Designing a minibinder against Cys-tRNA deacylase

The target is Cys-tRNA(Pro)/Cys-tRNA(Cys) deacylase, an editing enzyme that removes cysteine from charged tRNA.

Its sequence, which may cover just one domain, is: MKKTNAMRILDSKKIAYDEIEYDTSKGISGVDVAISTGENPANVYKTLVTYSKDKEYFVFVVPVGCELDLKKAANVAKTKKIDMLPQKELLNLTGYVHGGCSPIGMKKLFKTFIDISAKGKEYIFVSGGKVGLQVKINPDDILKVTNVKYEDIVK

The starting binder has 63 residues: MLTPEEIAELEAKFAELAKRKGYVFSTPRILKQYLRAMIRHNEGLEAYPLTEEQKEDDRYDWV

This is the structural model for those sequences.
């Protein structure tokens, strides 16, 4: 498999991860990914990109079985209100396509928040930066490669 | 294609199973979405096709 930007960054920092390829023929939503990989949905995380009215961008990493709480998210981002980024803007902003958005290796370092549920887990699954690719990684290692904090951000 | 009554019964049974397995879904919407995805994976897309509203709602659920 050709290395994604996420994988290149992890390799350059000598961070351990496993590559998990999954079938995409039946859907590429977060819940589809958990089913296709056979992983417990509590351990599979989706990457959500948001923006404020001042065009600040914030990244939230939450379990696929959870909804982002936009009020909690705005509070931890220290802004009055945030909204979900329109899907058509994702590639230009992050360098990743819909269904393949990794919290690692975006075109810019955005403030990133991982839901507190990940803290203390040995591994979680996040996008590897391409549709059909997950990486199995210690969530603390994501803290080493991006501007990220653990926060309570789900409904 | 499942009937609305069959879907409702499956949703109730899945909610009980999820509780026993310790799965946590933050809202009923996500629990229903997970069940619908499981049905699609087992019976194919034609058994439970997505509406346009459901396709638009995916903005919050992509990895």
């Amino acid at each position: 498999m050709k290395k994604t930007n996420a994988m290149r960054i992890l390799d350059s920092k000598k961070i351990a991860y496993d590559e998990i390829e999954y079938d995409t023929s039946k859907g590429i939503s977060g819940v589809d990914v958990a089913i296709s990989t056979g992983e417990n949905p509590a351990n599979v995380y989706k990457t959500l990109v948001t923006y404020s009215k001042d065009k600040e961008y914030f990244v939230f990493v939450v379990p696929v079985g959870c909804e982002l709480d936009l009020k909690k998210a705005a509070n931890v981002a220290k802004t009055k209100k945030i909204d979900m980024l329109p899907q058509k803007e994702l590639l230009n902003l992050t360098g990743y396509v819909h269904g393949g958005c990794s919290p690692i290796g975006m075109k810019k370092l955005f403030k990133t928040f991982i839901d507190i549920s990940a803290k203390g887990k040995e591994y979680i699954f996040v996008s590897g930066g391409k549709v059909g690719l997950q990486v199995k990684i210690n969530p603390d290692d994501i803290l080493k490669v991006t501007n990220v904090k653990y926060e309570d951000i789900v409904k | 294609m499942l009937t609305p009554e069959e879907i409702a019964e499956l949703e109730a049974k899945f909610a009980e199973l999820a509780k026993r397995k310790g799965y946590v879904f933050s809202t009923p919407r996500i629990l229903k979405q997970y069940l619908r995805a499981m049905i699609r994976h087992n019976e194919g897309l034609e058994a439970y096709p997505l509406t346009e509203e459901q396709k638009e709602d995916d903005r919050y659920d992509w990895v």

The site includes a target helix carrying nonpolar Val31 and Ile35 beside acidic Asp32, and a target loop running from Gly65 to Glu67. The binder meets these with its second helix and the loop before it, while its tail lies near target Lys46 and His98. Nothing here comes from experiment: structures and binding effects alike are computed. Each design adds mutations to the best binder so far, called the working design.

As long as p.Ile30Asn and p.Asp61Asn are included, the binder is predicted to outbind the starting sequence. In the second helix, Asn30 still touches target Gly65 but gives up isoleucine's contact with Glu67. In the tail, neutral Asn61 loses the salt bridge to target Lys46. Binder Lys21 and Ser26 gain hydrogen bonds to target Asn40 and Lys155, respectively, while binder Thr27 loses its contacts. This mixed exchange does not clearly explain the gain. Both mutations enter the working design.

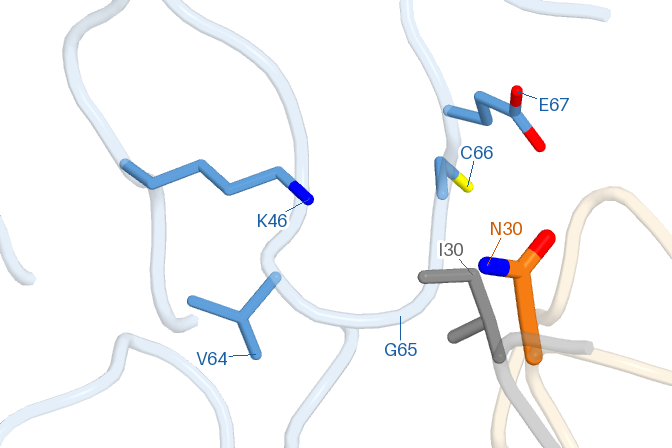
Binder p.Ile30Asn near target Gly65 and Glu67, with the old side chain gray, the new one orange and target residues blue. In every panel, a dashed line is a polar contact in that particular model; the text counts only contacts that most of the models share.

The mutations p.Tyr23Phe, p.Phe25Met and p.Tyr34Glu, when placed in the working design, shift predicted binding sharply for the worse. In the binder's loop, Tyr23 normally rests on target Asn40 and Pro41, and Phe25 on Gly65. Helical Tyr34 covers target Val31, Ile35 and Pro41, a nonpolar patch that probably suits glutamate poorly. The model cannot place this variant reliably, so its new contacts are unknown.

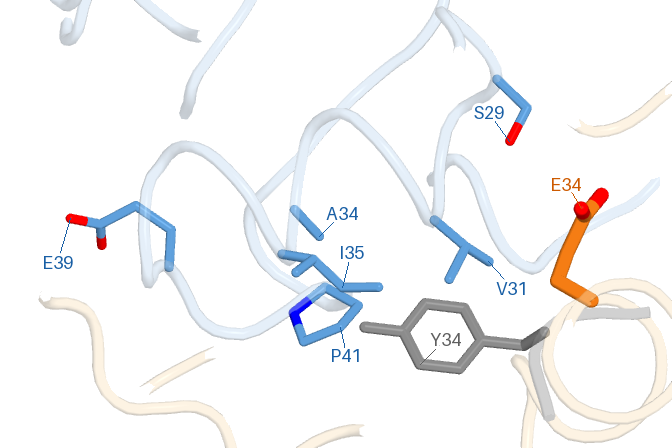
Binder p.Tyr34Glu beside target Val31, Ile35 and Pro41.

With p.Tyr34Phe and p.His41Asn in place, the target is predicted to be engaged far less well than by the working design. His41, in the second helix, lies against target Lys26, Asp32 and Ile35 and hydrogen-bonds to Asp32. Asparagine may not reproduce that fit, and Phe34 lacks tyrosine's hydroxyl, but no dependable complex emerges to separate the effects.

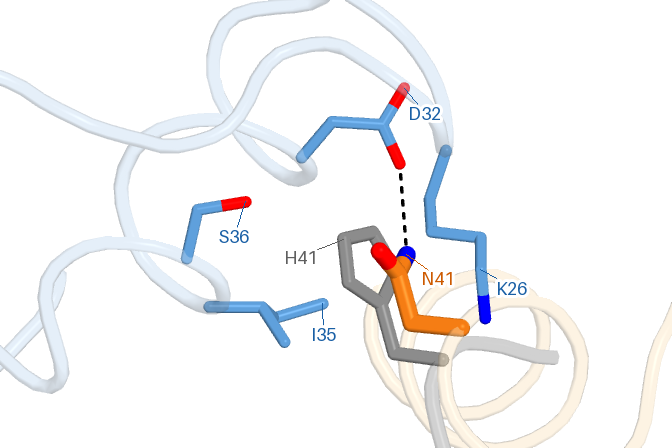
Binder p.His41Asn with target Lys26, Asp32 and Ile35.

If p.Tyr34Ser and p.Arg40Ala are engineered into this binder, the target is expected to find it a much looser partner. Serine removes the ring covering the nonpolar patch. Alanine removes helical Arg40's salt bridge to target Asp32 and its hydrogen bond to the Lys26 backbone. Either loss could matter, and the variant's placement is uncertain.

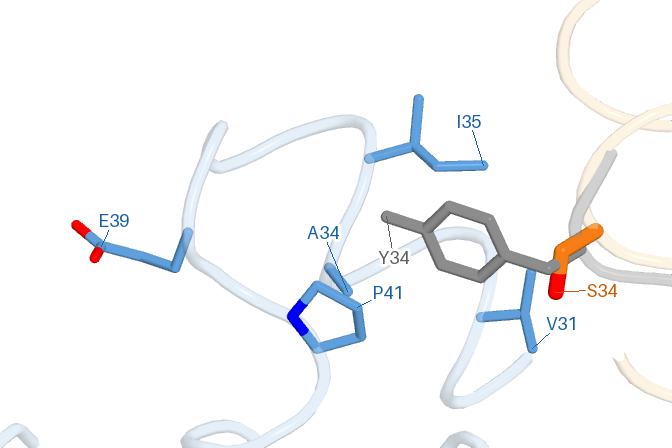
Binder p.Tyr34Ser, overlaid on the earlier pose, near target Val31, Ile35 and Pro41.

As long as it carries p.Val24Ile and p.Arg40Ala, the binder is predicted to fall far short of the working design. Loop residue Val24 sits against target Ala42, where isoleucine adds bulk, and the charge facing target Asp32 is again removed. Without a trustworthy structure, neither mutation can be singled out.

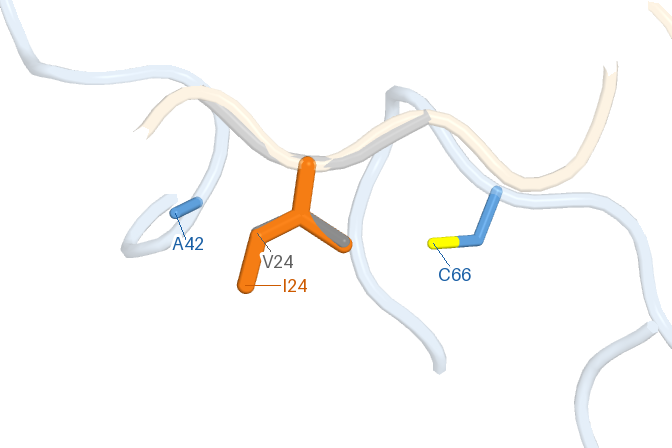
Binder p.Val24Ile beside target Ala42 and Cys66.

Placing p.Ser26Tyr and p.Asn30Glu in the working design greatly weakens modelled binding. The binder's small Ser26 pairs backbone to backbone with target Gly65 and also hydrogen-bonds to the backbones of Glu67 and Lys155. Tyrosine may crowd this spot, and Glu30 may repel target Glu67, though the new arrangement is unresolved.

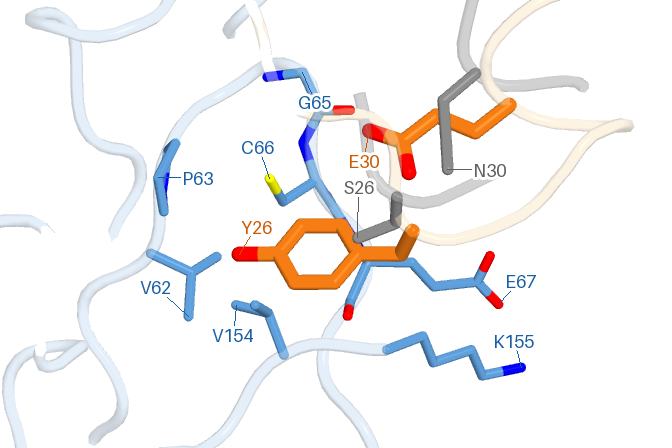
Binder p.Ser26Tyr and p.Asn30Glu, overlaid on the earlier pose, near target Gly65, Glu67 and Lys155.

With p.Asn30Ile, p.Met38Val and p.His41Glu in place, computed engagement is far worse. Ile30 restores the starting residue, while valine shortens a helix side chain that reaches target Ile35. Glu41 would put a negative charge beside target Asp32, a plausible penalty, although the model finds no convincing fit.

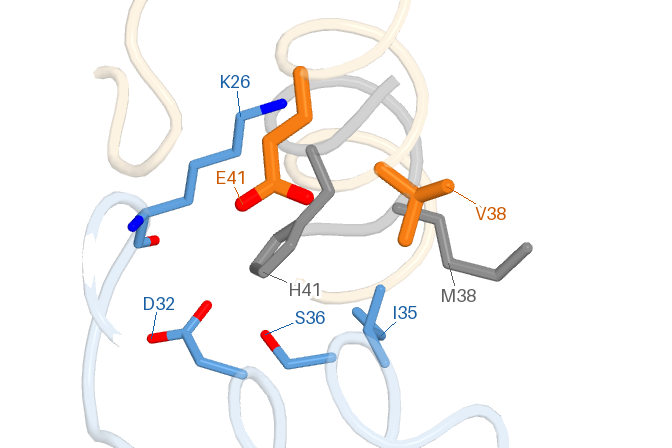
Binder p.His41Glu and p.Met38Val, overlaid on the earlier pose, near target Asp32 and Ile35.

If p.Val24Ser and p.Arg40Lys are introduced, the target is predicted to find the binder a looser partner. Lys40 keeps arginine's bonds to target Asp32 and Lys26, but Ser24 only grazes target Ala42, Gly65 and Cys66. Losing valine's nonpolar contact may be the cost, though it is not tested alone. New contacts from binder Ala37, Tyr60 and Asn61 to target Val31, Met84 and Lys46, respectively, do not compensate.

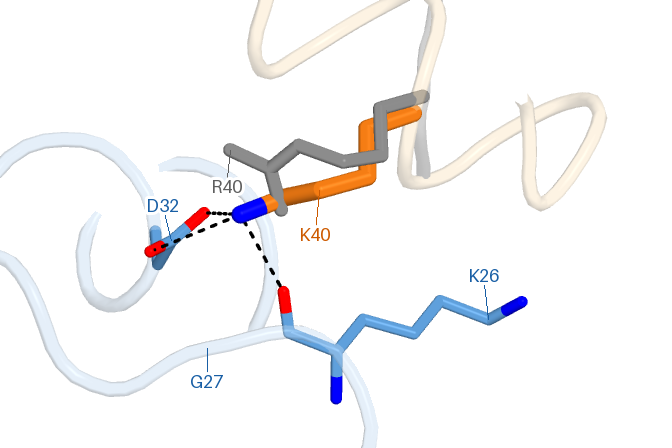
Binder p.Arg40Lys with target Lys26 and Asp32.

As long as p.Tyr23Phe, p.Ser26Gln and p.Val63Leu are included, the binder is expected to underperform the working design badly. Phe23 drops a hydroxyl, Gln26 lengthens a closely bonded side chain, and Leu63 enlarges a terminal residue that only brushes target Ser29. A disturbed loop is one possible cause, but no reliable pose confirms it.

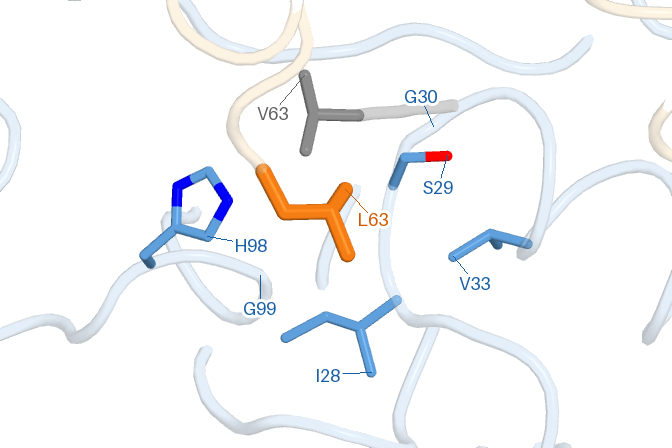
Binder p.Val63Leu, overlaid on the earlier pose, near target Ser29, Val33 and His98.

Adding p.Tyr23Met, p.Ser26Thr and p.Ala37Tyr to the working design shifts predicted binding steeply downward. The ring against target Pro41 disappears, and position 26 gains a branching methyl group. Helical Ala37, which just reaches target Val31, Asp32 and Ile35, becomes much larger. Crowding is plausible, but the binder's position is too uncertain to tell.

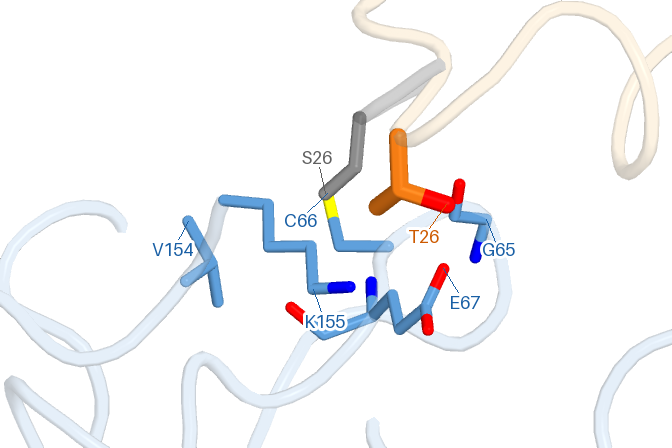
Binder p.Ser26Thr, overlaid on the earlier pose, near target Gly65, Glu67 and Lys155.

With p.Phe25Tyr and p.Met38Val in place, the target is engaged far more poorly in the prediction. Tyrosine adds a polar group to the ring resting on target Gly65. Valine is less comfortable in helices than methionine and may fall short of target Ile35. No credible complex is available to check either idea.

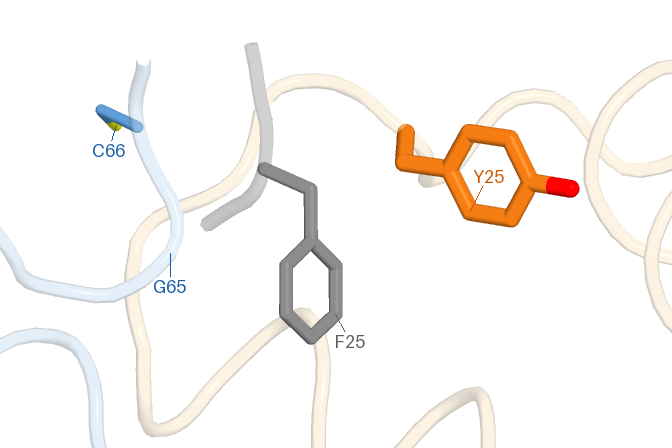
Binder p.Phe25Tyr, overlaid on the earlier pose, beside target Gly65 and Cys66.

If p.Phe25Asn and p.Ser26Trp are built in, the binder becomes a much looser partner in the model. A ring turns into a small polar group while its small neighbor turns into a bulky ring. This probably spoils the match to the target's Gly65 loop, and no clear binding position remains.

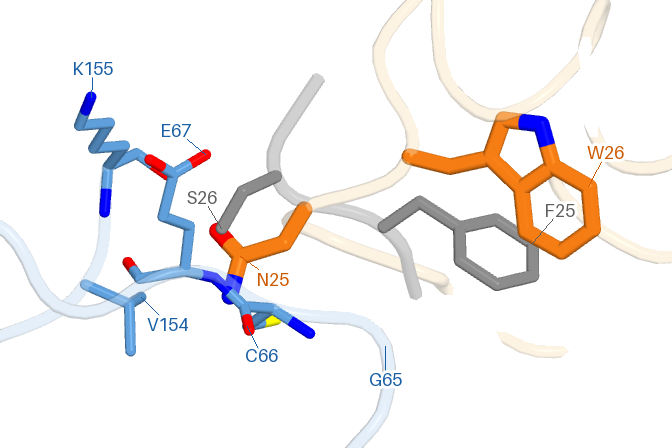
Binder p.Ser26Trp and p.Phe25Asn, overlaid on the earlier pose, near target Gly65, Cys66 and Glu67.

As long as p.Gly22Pro, p.Tyr23His and p.Ser26Ala are present, the binder is predicted to trail the working design by a wide margin. Proline stiffens a loop position that skims target Asn40 and Ala42, histidine changes the ring against Pro41, and alanine removes serine's hydrogen-bonding hydroxyl. Any of these could contribute, and the new contacts cannot be assigned.

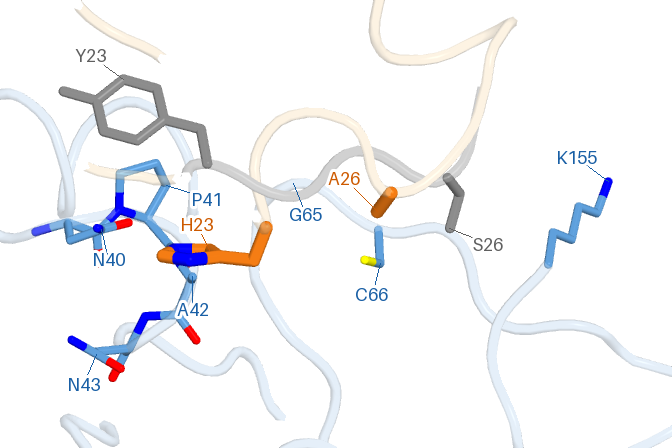
Binder p.Ser26Ala and p.Tyr23His, overlaid on the earlier pose, near target Asn40, Pro41 and Gly65.

The pair p.Val24Asn and p.Met38Tyr, when placed in the working design, makes computed binding much less favorable. A polar amide replaces the valine against target Ala42, and a rigid ring replaces the flexible methionine against Ile35. Both nonpolar contacts may suffer, though the model settles on no firm arrangement.

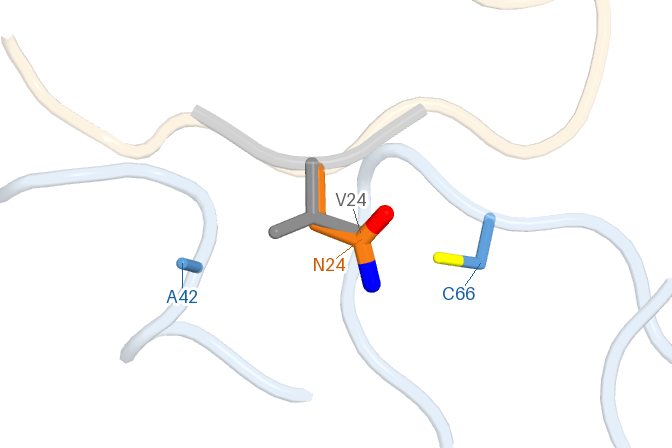
Binder p.Val24Asn beside target Ala42 and Cys66.

With p.Asn30Met, p.Gln33Ser and p.Arg59Tyr in place, the target is predicted to be engaged far better than by the working design. Long, flexible Met30 spans target Gly65, Cys66 and Glu67, where asparagine reaches only Gly65. In the third helix, Tyr59 replaces an arginine with no lasting contact, lying against target Gln87 and His98 and hydrogen-bonding to the backbones of Leu85 and Gln87. Ser33 replaces a disengaged glutamine and only brushes target Val31.

Nearby, binder Phe25 gains target Pro41 and binder Thr27 regains Glu67 and Lys155, while binder Lys21 releases target Asn40 and Ser26 releases Lys155. Broader coverage by Met30 and Tyr59 is a reasonable explanation, but neither is isolated. All three mutations join the working design.

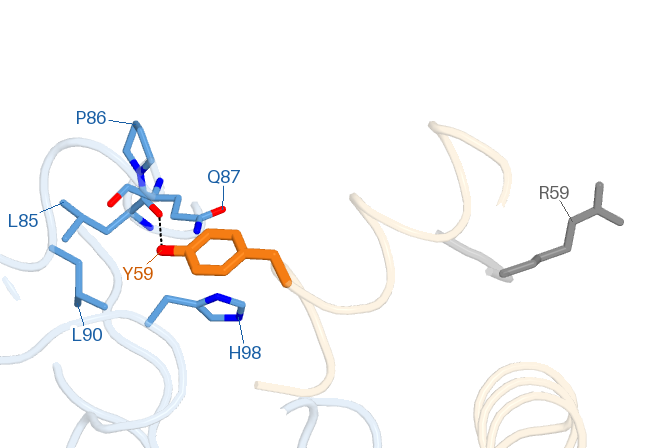
Binder p.Arg59Tyr near target Leu85, Gln87 and His98, with the old binder overlaid on the new pose.

If p.Phe25His, p.Met30Tyr and p.His41Trp are engineered into this binder, the target is expected to find it a far looser partner. His25 is more polar than the ring against target Pro41 and Gly65, Tyr30 may not follow the target loop as methionine does, and Trp41 may be too large to keep the bond to target Asp32. No secure pose tests these possibilities.

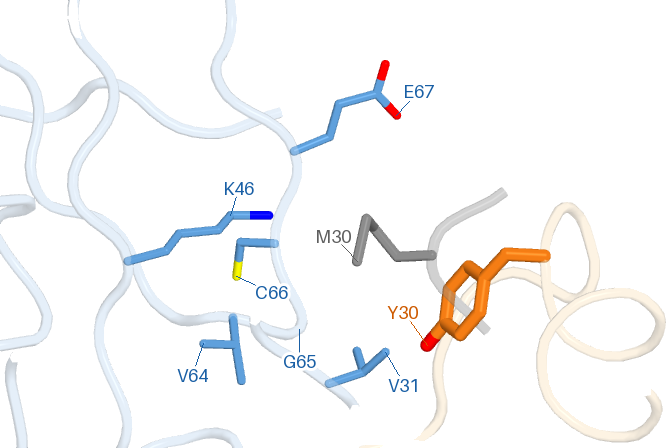
Binder p.Met30Tyr, overlaid on the earlier pose, near target Gly65, Cys66 and Glu67.

As long as p.Glu43Met and p.Trp62Pro are included, the binder is predicted to outbind the working design. Helix position 43 makes no lasting target contact with either side chain. In the tail, Trp62 only skims target Ser29, Gly30 and Lys46, whereas Pro62 settles against His98. Binder Val63 gains contact with target Val33, while Tyr59 loses its bond to target Leu85. Proline may hold the tail in a useful shape, though its effect cannot be separated from that of Met43. Both mutations are kept.

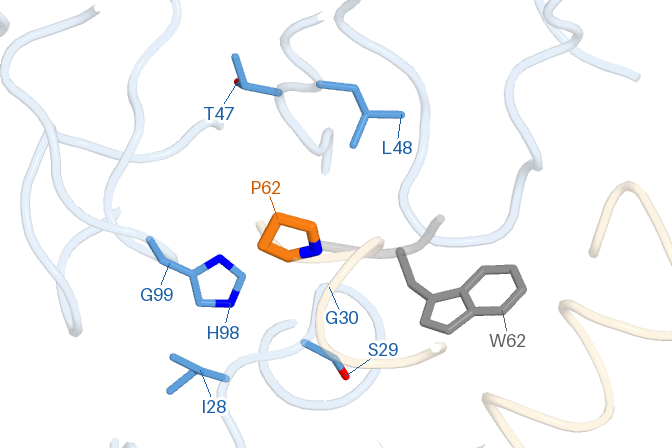
Binder p.Trp62Pro near target Ser29, Gly30 and His98, with the old binder overlaid on the new pose.

This is the best design overall, predicted to bind far better than the start and modelled with a confident interface. It carries p.Ile30Met, p.Gln33Ser, p.Glu43Met, p.Arg59Tyr, p.Asp61Asn and p.Trp62Pro.

Its sequence is: MLTPEEIAELEAKFAELAKRKGYVFSTPRMLKSYLRAMIRHNMGLEAYPLTEEQKEDDYYNPV

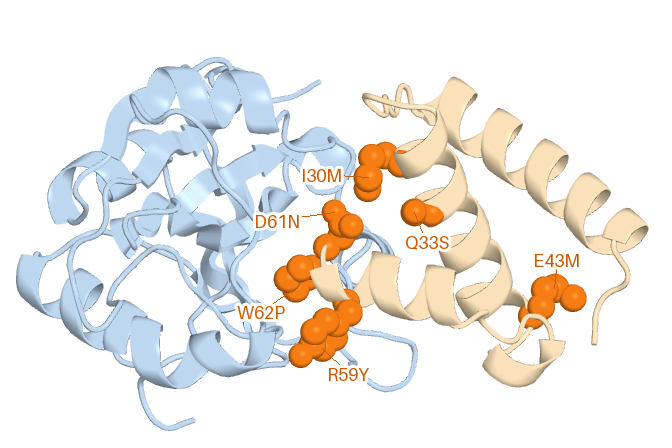
The final complex, with the target pale blue, the binder pale orange and side chains that differ from the start as orange spheres.

For this target, the predictions favor a binder loop with aromatic Tyr23 and Phe25 against target Pro41, nonpolar Val24 between them, and small Ser26 bonded to the backbone of the target's Gly65 loop. Flexible Met30 lies along that loop, while polar Thr27 and positive Arg29 engage target Glu67. Against the target helix, they favor aromatic Tyr34 and nonpolar Met38 on the Val31 and Ile35 patch, with His41 hydrogen-bonding to target Asp32. At the binder's far end, Tyr59 and Tyr60 cover the surface around target Gln87, Asn61 bonds to target Gly30 and Lys46, and compact Pro62 and Val63 meet target His98 and Val33.

The predictions disfavor designs that replace Ser26, strip the ring from position 34, put alanine at 40, swap out Met38 or His41, or bring acidic side chains to positions 30 and 41. Because every design combines mutations, these are patterns to follow with some caution at any single position.